# Nanobody design against a DUF3572 domain-containing protein

The target is a DUF3572 domain-containing protein from Minwuia sp.

Target sequence: MRDERPTIMALNAVQHIAADEHLLSAFVQQAGVTPAEVRDRIMEPEFQAGVMDFIMGDEQLALDFCAAFGHPPESLKAVRRALPGAGTEYY

Starting nanobody, numbered sequentially along the chain: QVQLVEYGGGSVQAGGYLRLSCVASGSLLAGLGMGWYRQAPGKERELVASITVQNKQIYADSVKGRFTISRDNAKNTVYLQMNSLKPEDTAVYYCAAELPFFGLPLYWGQGTQVTVSS

Computed backbone of the complex, before any changes:
């Protein structure tokens, strides 16, 4: 019943971020977390929203992520809307 | 939210083979890497083989060339083909679902015993 696409995409996103040392540093600094805290919190919808915001905050990053994991770029907004705190800018 | 069940353990003679399978319940498997770990009595649990979401295979040096990890996403199943088994491969083998680079696995199976006699 529950749509798991946002969770799966967030899981893909943290793995994409971790594969690039620069991206990981920027994410950790922005979110104020350690890598161990990422593991502990990744199943929280609010945390997933923050991960997707990081990815979607840079157009080239978002496109690179989608290409790497085979996601249609147009699906990013739909996934973000399914997560907490989306606001109207994603509708 | 992910449950993992291992199958295929047992006893074999040195030089033999076994194939382990791990069946996952839930749809999150597409978002997680999968791994096989083992723990011999009195030792720490160690990575044996891992396969990432993008199908990159990673092996412990002690099993390279003898073990092969693979996955069938349609069946939510991960396999470990174990050839040329040695007594030192004797351990409980655990399936795990994980995020590479982020520490220990998120989910573990209950384990299956593999015993290799000389």
């Amino acid at each position: 019943m529950r749509d798991e696409r946002p969770t799966i995409m967030a899981l893909n996103a943290v793995q994409h971020i971790a594969a690039d040392e620069h991206l990981l540093s920027a994410f950790v600094q922005q979110a104020g977390v350690t890598p161990a805290e990422v593991r502990d919190r990744i199943m929280e919808p609010e945390f997933q929203a923050g991960v997707m915001d990081f990815i979607m905050g840079d157009e080239q990053l978002a496109l690179d992520f989608c290409a790497a994991f085979g996601h249609p770029p147009e699906s990013l907004k739909a996934v973000r809307r399914a997560l907490p705190g989306a606001g109207t800018e994603y509708y | 939210q992910v449950q993992l069940v291992e199958y295929g353990g047992g006893s074999v003679q040195a030089g033999g083979y076994l194939r382990l399978s791990c069946v996952a319940s839930g749809s999150l498997l597409a978002g997680l890497g999968m791994g096989w770990y083992r723990q011999a009595p009195g030792k720490e649990r160690e990575l044996v083989a891992s396969i990432t979401v993008q199908n990159k295979q990673i092996y412990a040096d002690s099993v390279k060339g003898r073990f092969t990890i693979s996955r069938d996403n349609a069946k939510n199943t991960v396999y470990l083909q174990m050839n040329s088994l040695k007594p030192e491969d004797t351990a409980v083998y655990y399936c795990a679902a994980e995020l590479p680079f982020f520490g220990l696995p998120l989910y573990w199976g209950q384990g299956t015993q593999v015993t290799v006699s000389s």

All structures and binding effects described here are predicted by computation, and none has been measured in a laboratory.

## CDR3 beside target A18 and R39

What does F101V do to the starting design?

Prediction: The variant ranks lower. Binder F101 rests against target A18, and valine keeps that contact, but binder L104 and P105 lose their backbone hydrogen bonds to target R39, with L104 packing against it instead. The larger ring may help position the rest of CDR3. The starting sequence remains the working design.

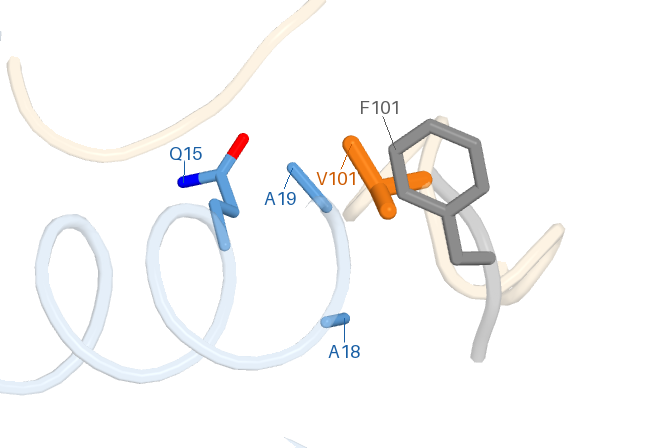
F101V near target Q15, A18 and A19, with the old side chain in gray, the new one in orange and target residues in blue. Only one of the repeated predictions is pictured each time, with dashes for its possible hydrogen bonds; the description keeps to bonds found in a majority of the models.

How does L106V fare, farther along the loop?

Prediction: The calculation strongly disfavors it. Binder L106 lies against target R39, whose long side chain offers a partly nonpolar surface. With valine, the nanobody cannot be placed reliably on the target. A shorter side chain that branches next to the backbone may fail to reach R39, or may distort the loop.

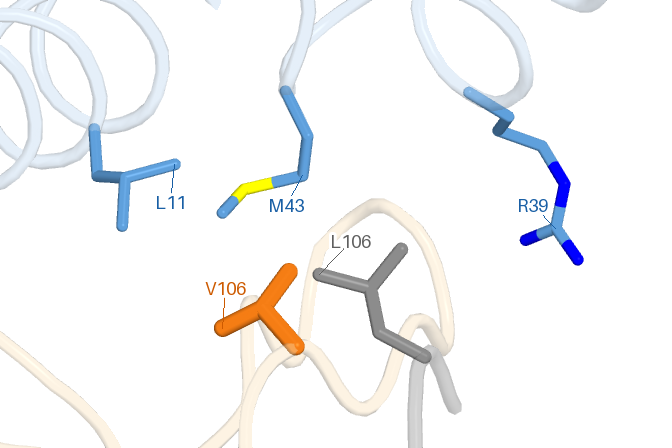
L106V beside target L11, R39 and M43.

## The loops along target E4 to Q15 and F69

What happens with S27T+L28F+L99F?

Prediction: This variant ranks far lower. In the working design, CDR1 residue S27 hydrogen-bonds to target E4, its neighbor L28 touches target E4 and T7, and L99 in CDR3 covers target L11, V14 and Q15. All three replacements add bulk, so crowding is possible, but the binding geometry becomes uncertain and no single mutation can be blamed.

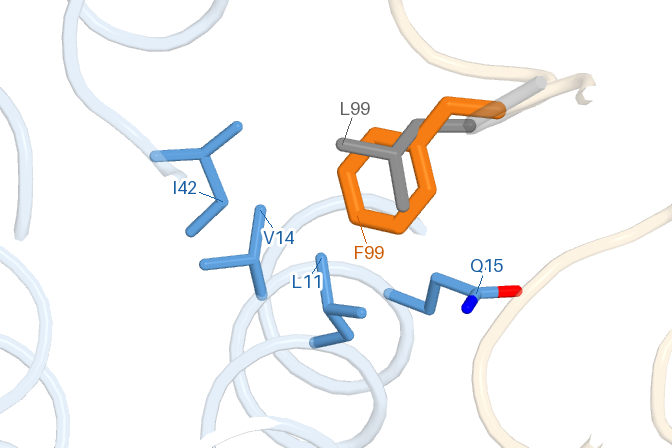
L99F with target L11, V14, Q15 and I42.

What is the effect of G31L in CDR1?

Prediction: It is heavily disfavored. Binder G31 hydrogen-bonds to target Q15 through its backbone, and the leucine variant finds no dependable binding position. Glycine permits close approaches and backbone angles that other residues resist, and this loop may need either.

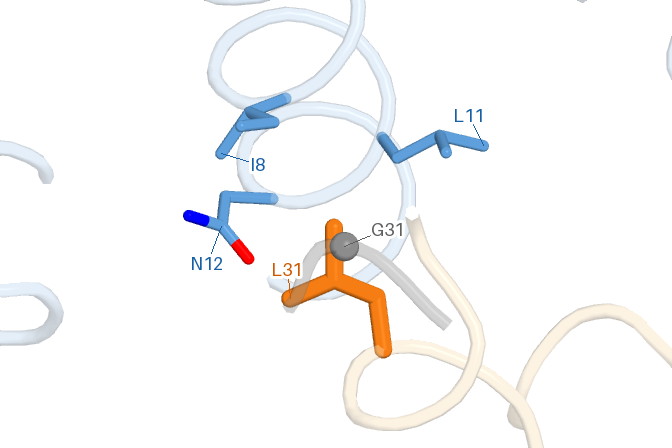
G31L near target I8, L11 and N12.

How does S27L+V53L+Q54W compare?

Prediction: It ranks well below the working design. Binder V53 and Q54, in CDR2, sit against target F69, and Q54 also hydrogen-bonds to the backbone of target A68. The mutations enlarge both residues and remove the S27 hydroxyl available to target E4. No trustworthy complex emerges, leaving their separate effects unknown.

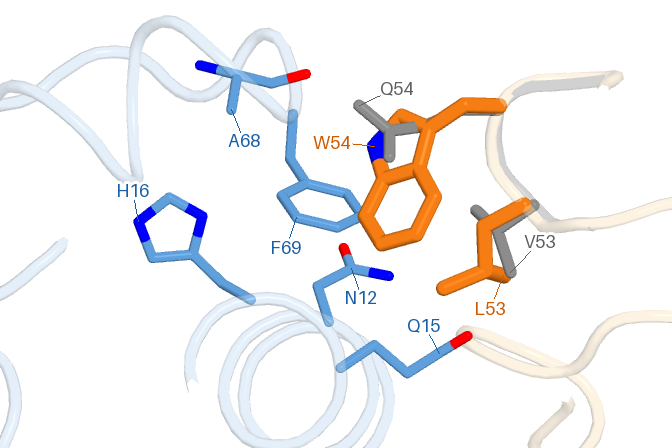
Q54W and V53L, with the variant laid onto the earlier design's pose, near target N12, Q15, H16, A68 and F69.

What does L32Y+F102W+L104D do?

Prediction: The calculation disfavors the combination. Binder L32 contacts target L11, F102 nestles among target V14, A18, P35 and V38, and the L104 backbone bonds to target R39. An aspartate might in principle pair with that arginine, but the variant's placement is too uncertain to show such a pair or explain the loss.

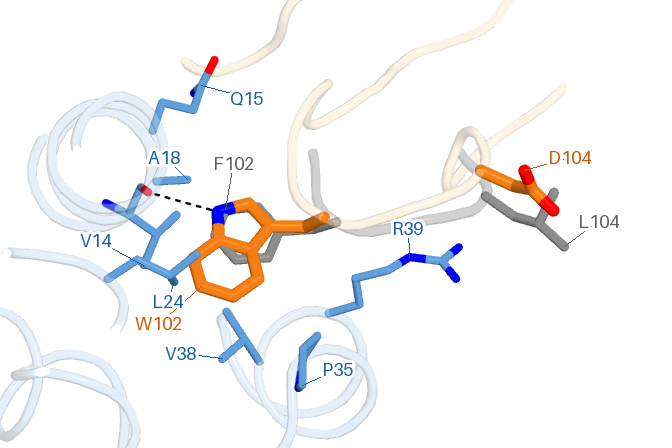
F102W and L104D among target V14, Q15, A18, L24, P35, V38 and R39.

And G31K+V53I+P105A?

Prediction: The variant ranks much lower, with no well-defined complex. It alters binder residues that bond to target Q15 (G31), touch target F69 (V53) and bond to target R39 (P105). Losing glycine fits the G31L result, but the branched isoleucine or the loss of proline's rigidity could also contribute. The working design is still the starting sequence.

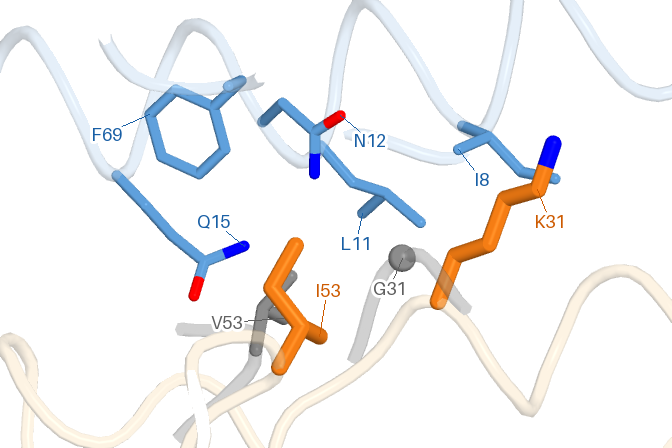
G31K and V53I, with the variant laid onto the earlier design's pose, near target I8, L11, N12, Q15 and F69.

## CDR1 and CDR3 around target L11 and Q15

What does L32F do by itself?

Prediction: This variant ranks higher and becomes the working design. Like the leucine before it, binder F32 packs against target L11, and its broad nonpolar ring probably covers that patch more fully. Elsewhere, binder L28 gains contact with target I8, while L99 loses contact with target V14.

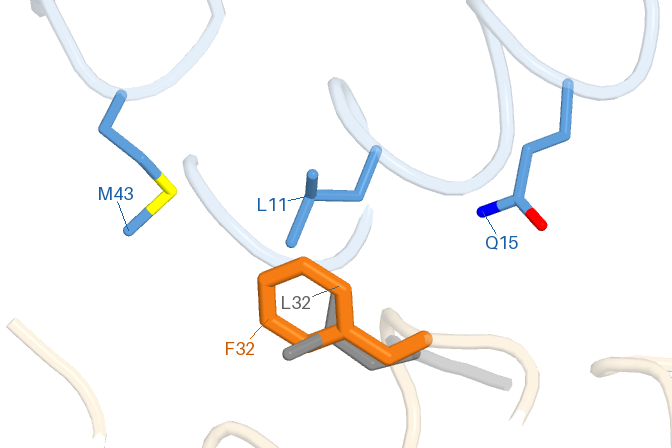
L32F beside target L11, Q15 and M43.

How does P100E in CDR3 fare?

Prediction: The calculation favors it, and E100 joins F32 in the working design. Binder P100 only grazes target Q15, whereas E100 forms a backbone hydrogen bond with it. Binder A30 now meets target I8, and the F102 backbone bonds to target R39, although S27 loses its bonds to target E4 and L28 leaves I8. No salt bridge appears, so the benefit may come from freeing the backbone of proline's ring more than from adding charge.

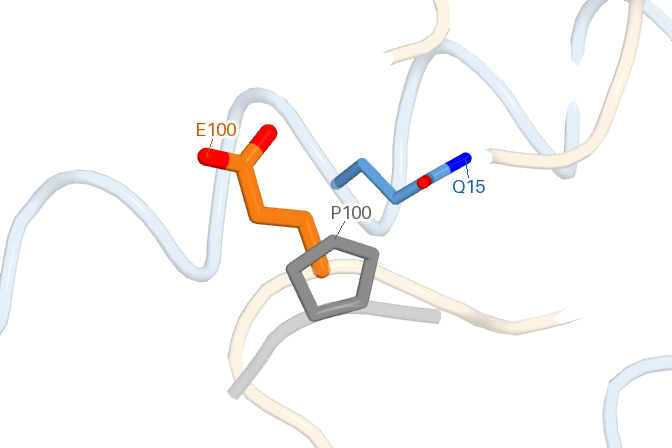
P100E beside target Q15.

## The CDR3 tip and the edge of CDR1

What follows from L29F+F101V+F102Y?

Prediction: The ranking falls sharply. Binder position 29 has no consistent target contact before or after. F101 had been touching target A18 and A19, and F102 target V14, A18, V38 and R39, but neither replacement holds a stable contact. Binder A30, E100 and L104 lose interactions too. F101V, already disfavored alone, may account for part of the drop.

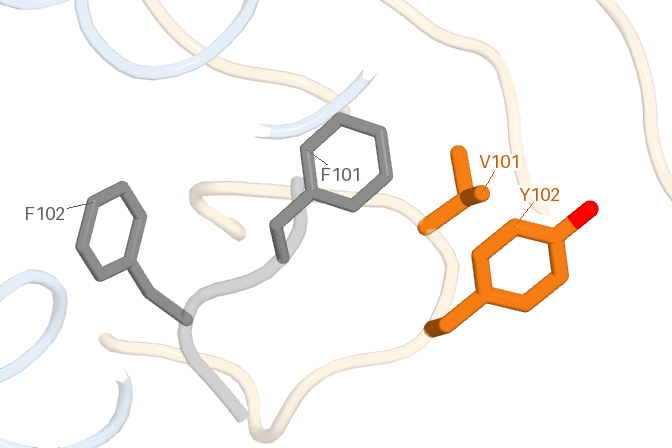
F102Y and F101V, with the old binder laid onto the new pose and no target residue close enough to be drawn.

What about F102Y alone?

Prediction: It ranks about level with the working design and is not kept. Tyrosine preserves the contacts of binder F102 and adds a hydrogen bond to the backbone of target V14, while binder P105 bonds to target R39. The new bonding may only repay the cost of taking a hydroxyl out of water. F102Y by itself therefore does not explain the previous variant's drop.

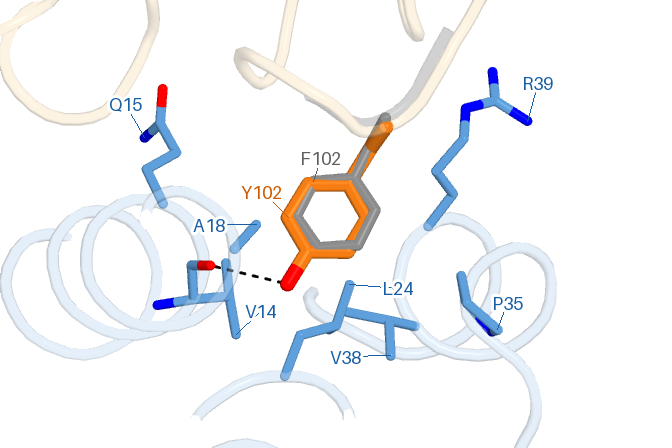
F102Y among target V14, Q15, A18, L24, P35, V38 and R39.

How does G26R+F102Y+L104R compare?

Prediction: The combination is favored, and all three mutations enter the working design. Binder G26, in CDR1, has no lasting target contact, but R26 packs against target R2 and E4 and forms a salt bridge with E4, despite the like charge of R2 nearby. Y102 again bonds to the target V14 backbone, and R104 keeps the backbone bond that L104 made to target R39.

Binder P105 also bonds to R39, and L28 trades target T7 for I8. The salt bridge is a plausible source of the gain, but neither arginine is tested alone.

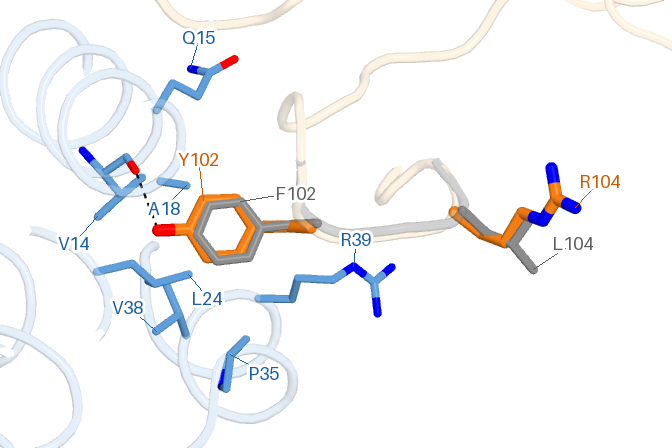
F102Y and L104R with target V14, Q15, A18, L24, P35, V38 and R39.

## CDR1 against target I8 and L11

What is the effect of F32R?

Prediction: The variant ranks far lower. Binder F32 lies on target L11, and with arginine the nanobody has no reliable placement. A charged group is probably a poor partner for this nonpolar patch, which offers it no compensation for lost water.

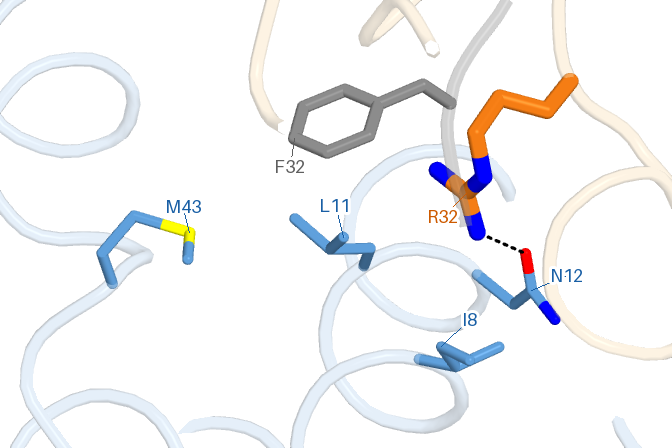
F32R near target I8, L11, N12 and M43.

And F32P at the same position?

Prediction: Proline is also strongly disfavored, and the binding arrangement is again unresolved. Although nonpolar, it has little reach toward target L11 and constrains the CDR1 backbone. Taken with the leucine and phenylalanine results, this suggests that binder position 32 needs size as well as hydrophobicity.

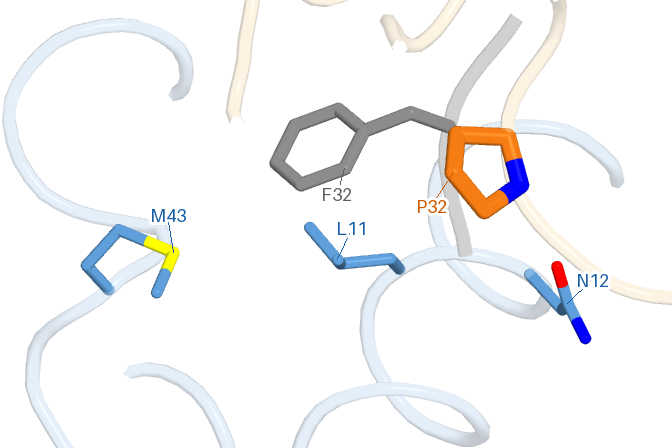
F32P near target L11, N12 and M43.

What does L28G do?

Prediction: It drops far below the working design. Binder L28 packs against target E4 and I8, and the glycine variant yields no convincing complex. Removing the side chain gives up that packing and probably loosens CDR1 as well.

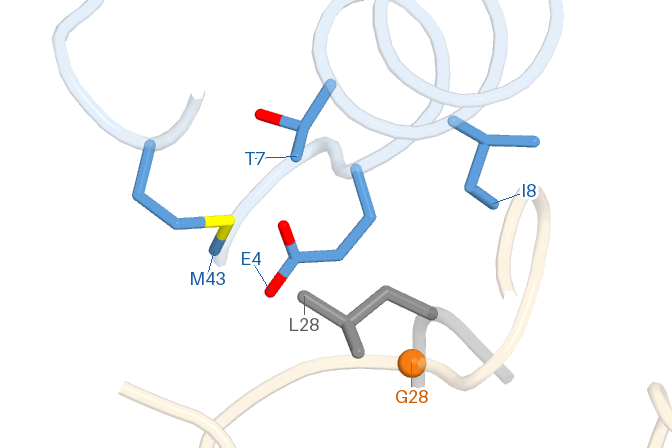
L28G, with the variant laid onto the earlier design's pose, near target E4, T7, I8 and M43.

## The CDR3 tip at target V14 to A19

How does F101I fare?

Prediction: It ranks lower. Binder F101 spans target A18 and A19, whereas isoleucine reaches only A18. Binder V53 and E100 lose their interactions with target Q15, Y102 loses its bond to target V14, and R104 comes close to the like-charged target R39. As with valine, a smaller, branched side chain seems to unsettle the surrounding interface.

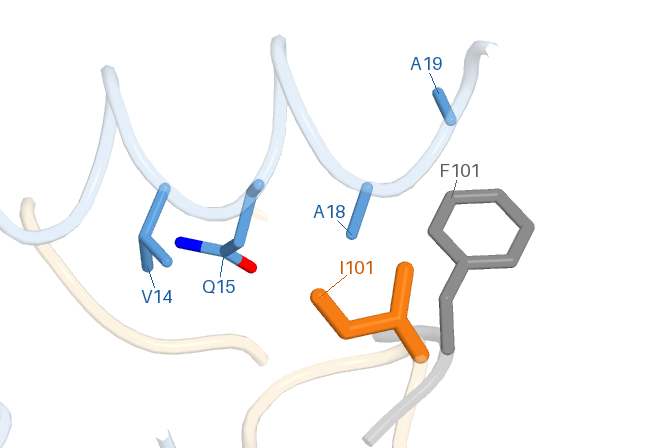
F101I beside target V14, Q15, A18 and A19.

What happens when Y102F restores the original residue?

Prediction: The ranking is essentially unchanged, and the working design keeps Y102. Phenylalanine loses the hydrogen bond to the target V14 backbone but retains the packing on target V14, A18, V38 and R39 and the backbone bond to R39. The hydroxyl thus appears dispensable, which points to one or both arginines as the source of the gain from G26R+F102Y+L104R.

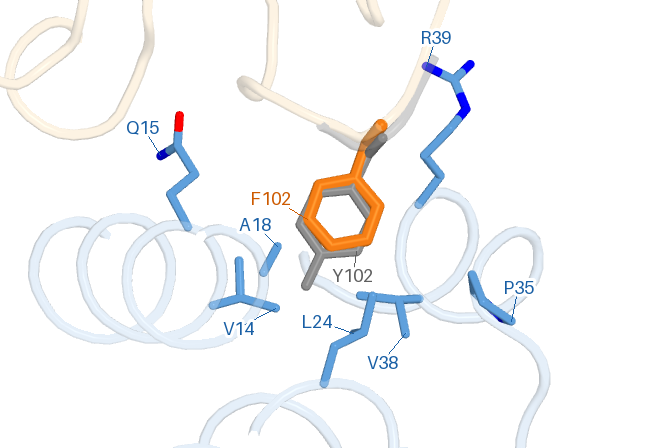
Y102F among target V14, Q15, A18, L24, P35, V38 and R39.

## The interface as a whole

The best design carries G26R+L32F+P100E+F102Y+L104R. It ranks far higher than the start, and its interface is predicted with confidence.

Final sequence: QVQLVEYGGGSVQAGGYLRLSCVASRSLLAGFGMGWYRQAPGKERELVASITVQNKQIYADSVKGRFTISRDNAKNTVYLQMNSLKPEDTAVYYCAAELEFYGRPLYWGQGTQVTVSS

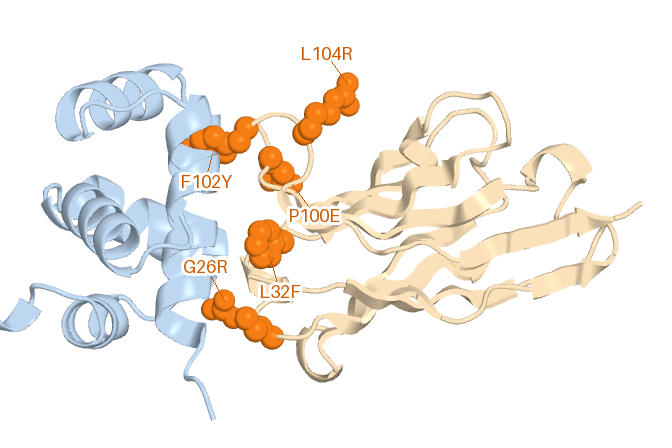
The whole final complex, with the target in pale blue, the binder in pale orange and the side chains that differ from the start as orange spheres.

The predictions favor nonpolar coverage of the target's helices. In the binder, that means leucine at 28 against target E4 and I8, phenylalanine at 32 against L11, phenylalanine at 101 over A18 and A19, and either phenylalanine or tyrosine at 102 among V14, A18, V38 and R39. Leucine is preferred to valine at 106, against target R39. Binder L99, V53 and Q54 complete the packing on target L11, Q15 and F69, though they are changed only in combinations.

Much of the modelled polar contact runs through the binder's backbone: A30 to target N12, G31 and E100 to Q15, and Y102, R104 and P105 to R39. The calculation prefers glycine to leucine at 31 and glutamate to proline at 100. It also favors the arginines at 26 and 104 as a pair, with R26 forming a salt bridge to target E4.

The predictions argue against bulk at binder position 31, arginine or proline at 32, removing the side chain at 28, and smaller, branched residues at 101 or 106.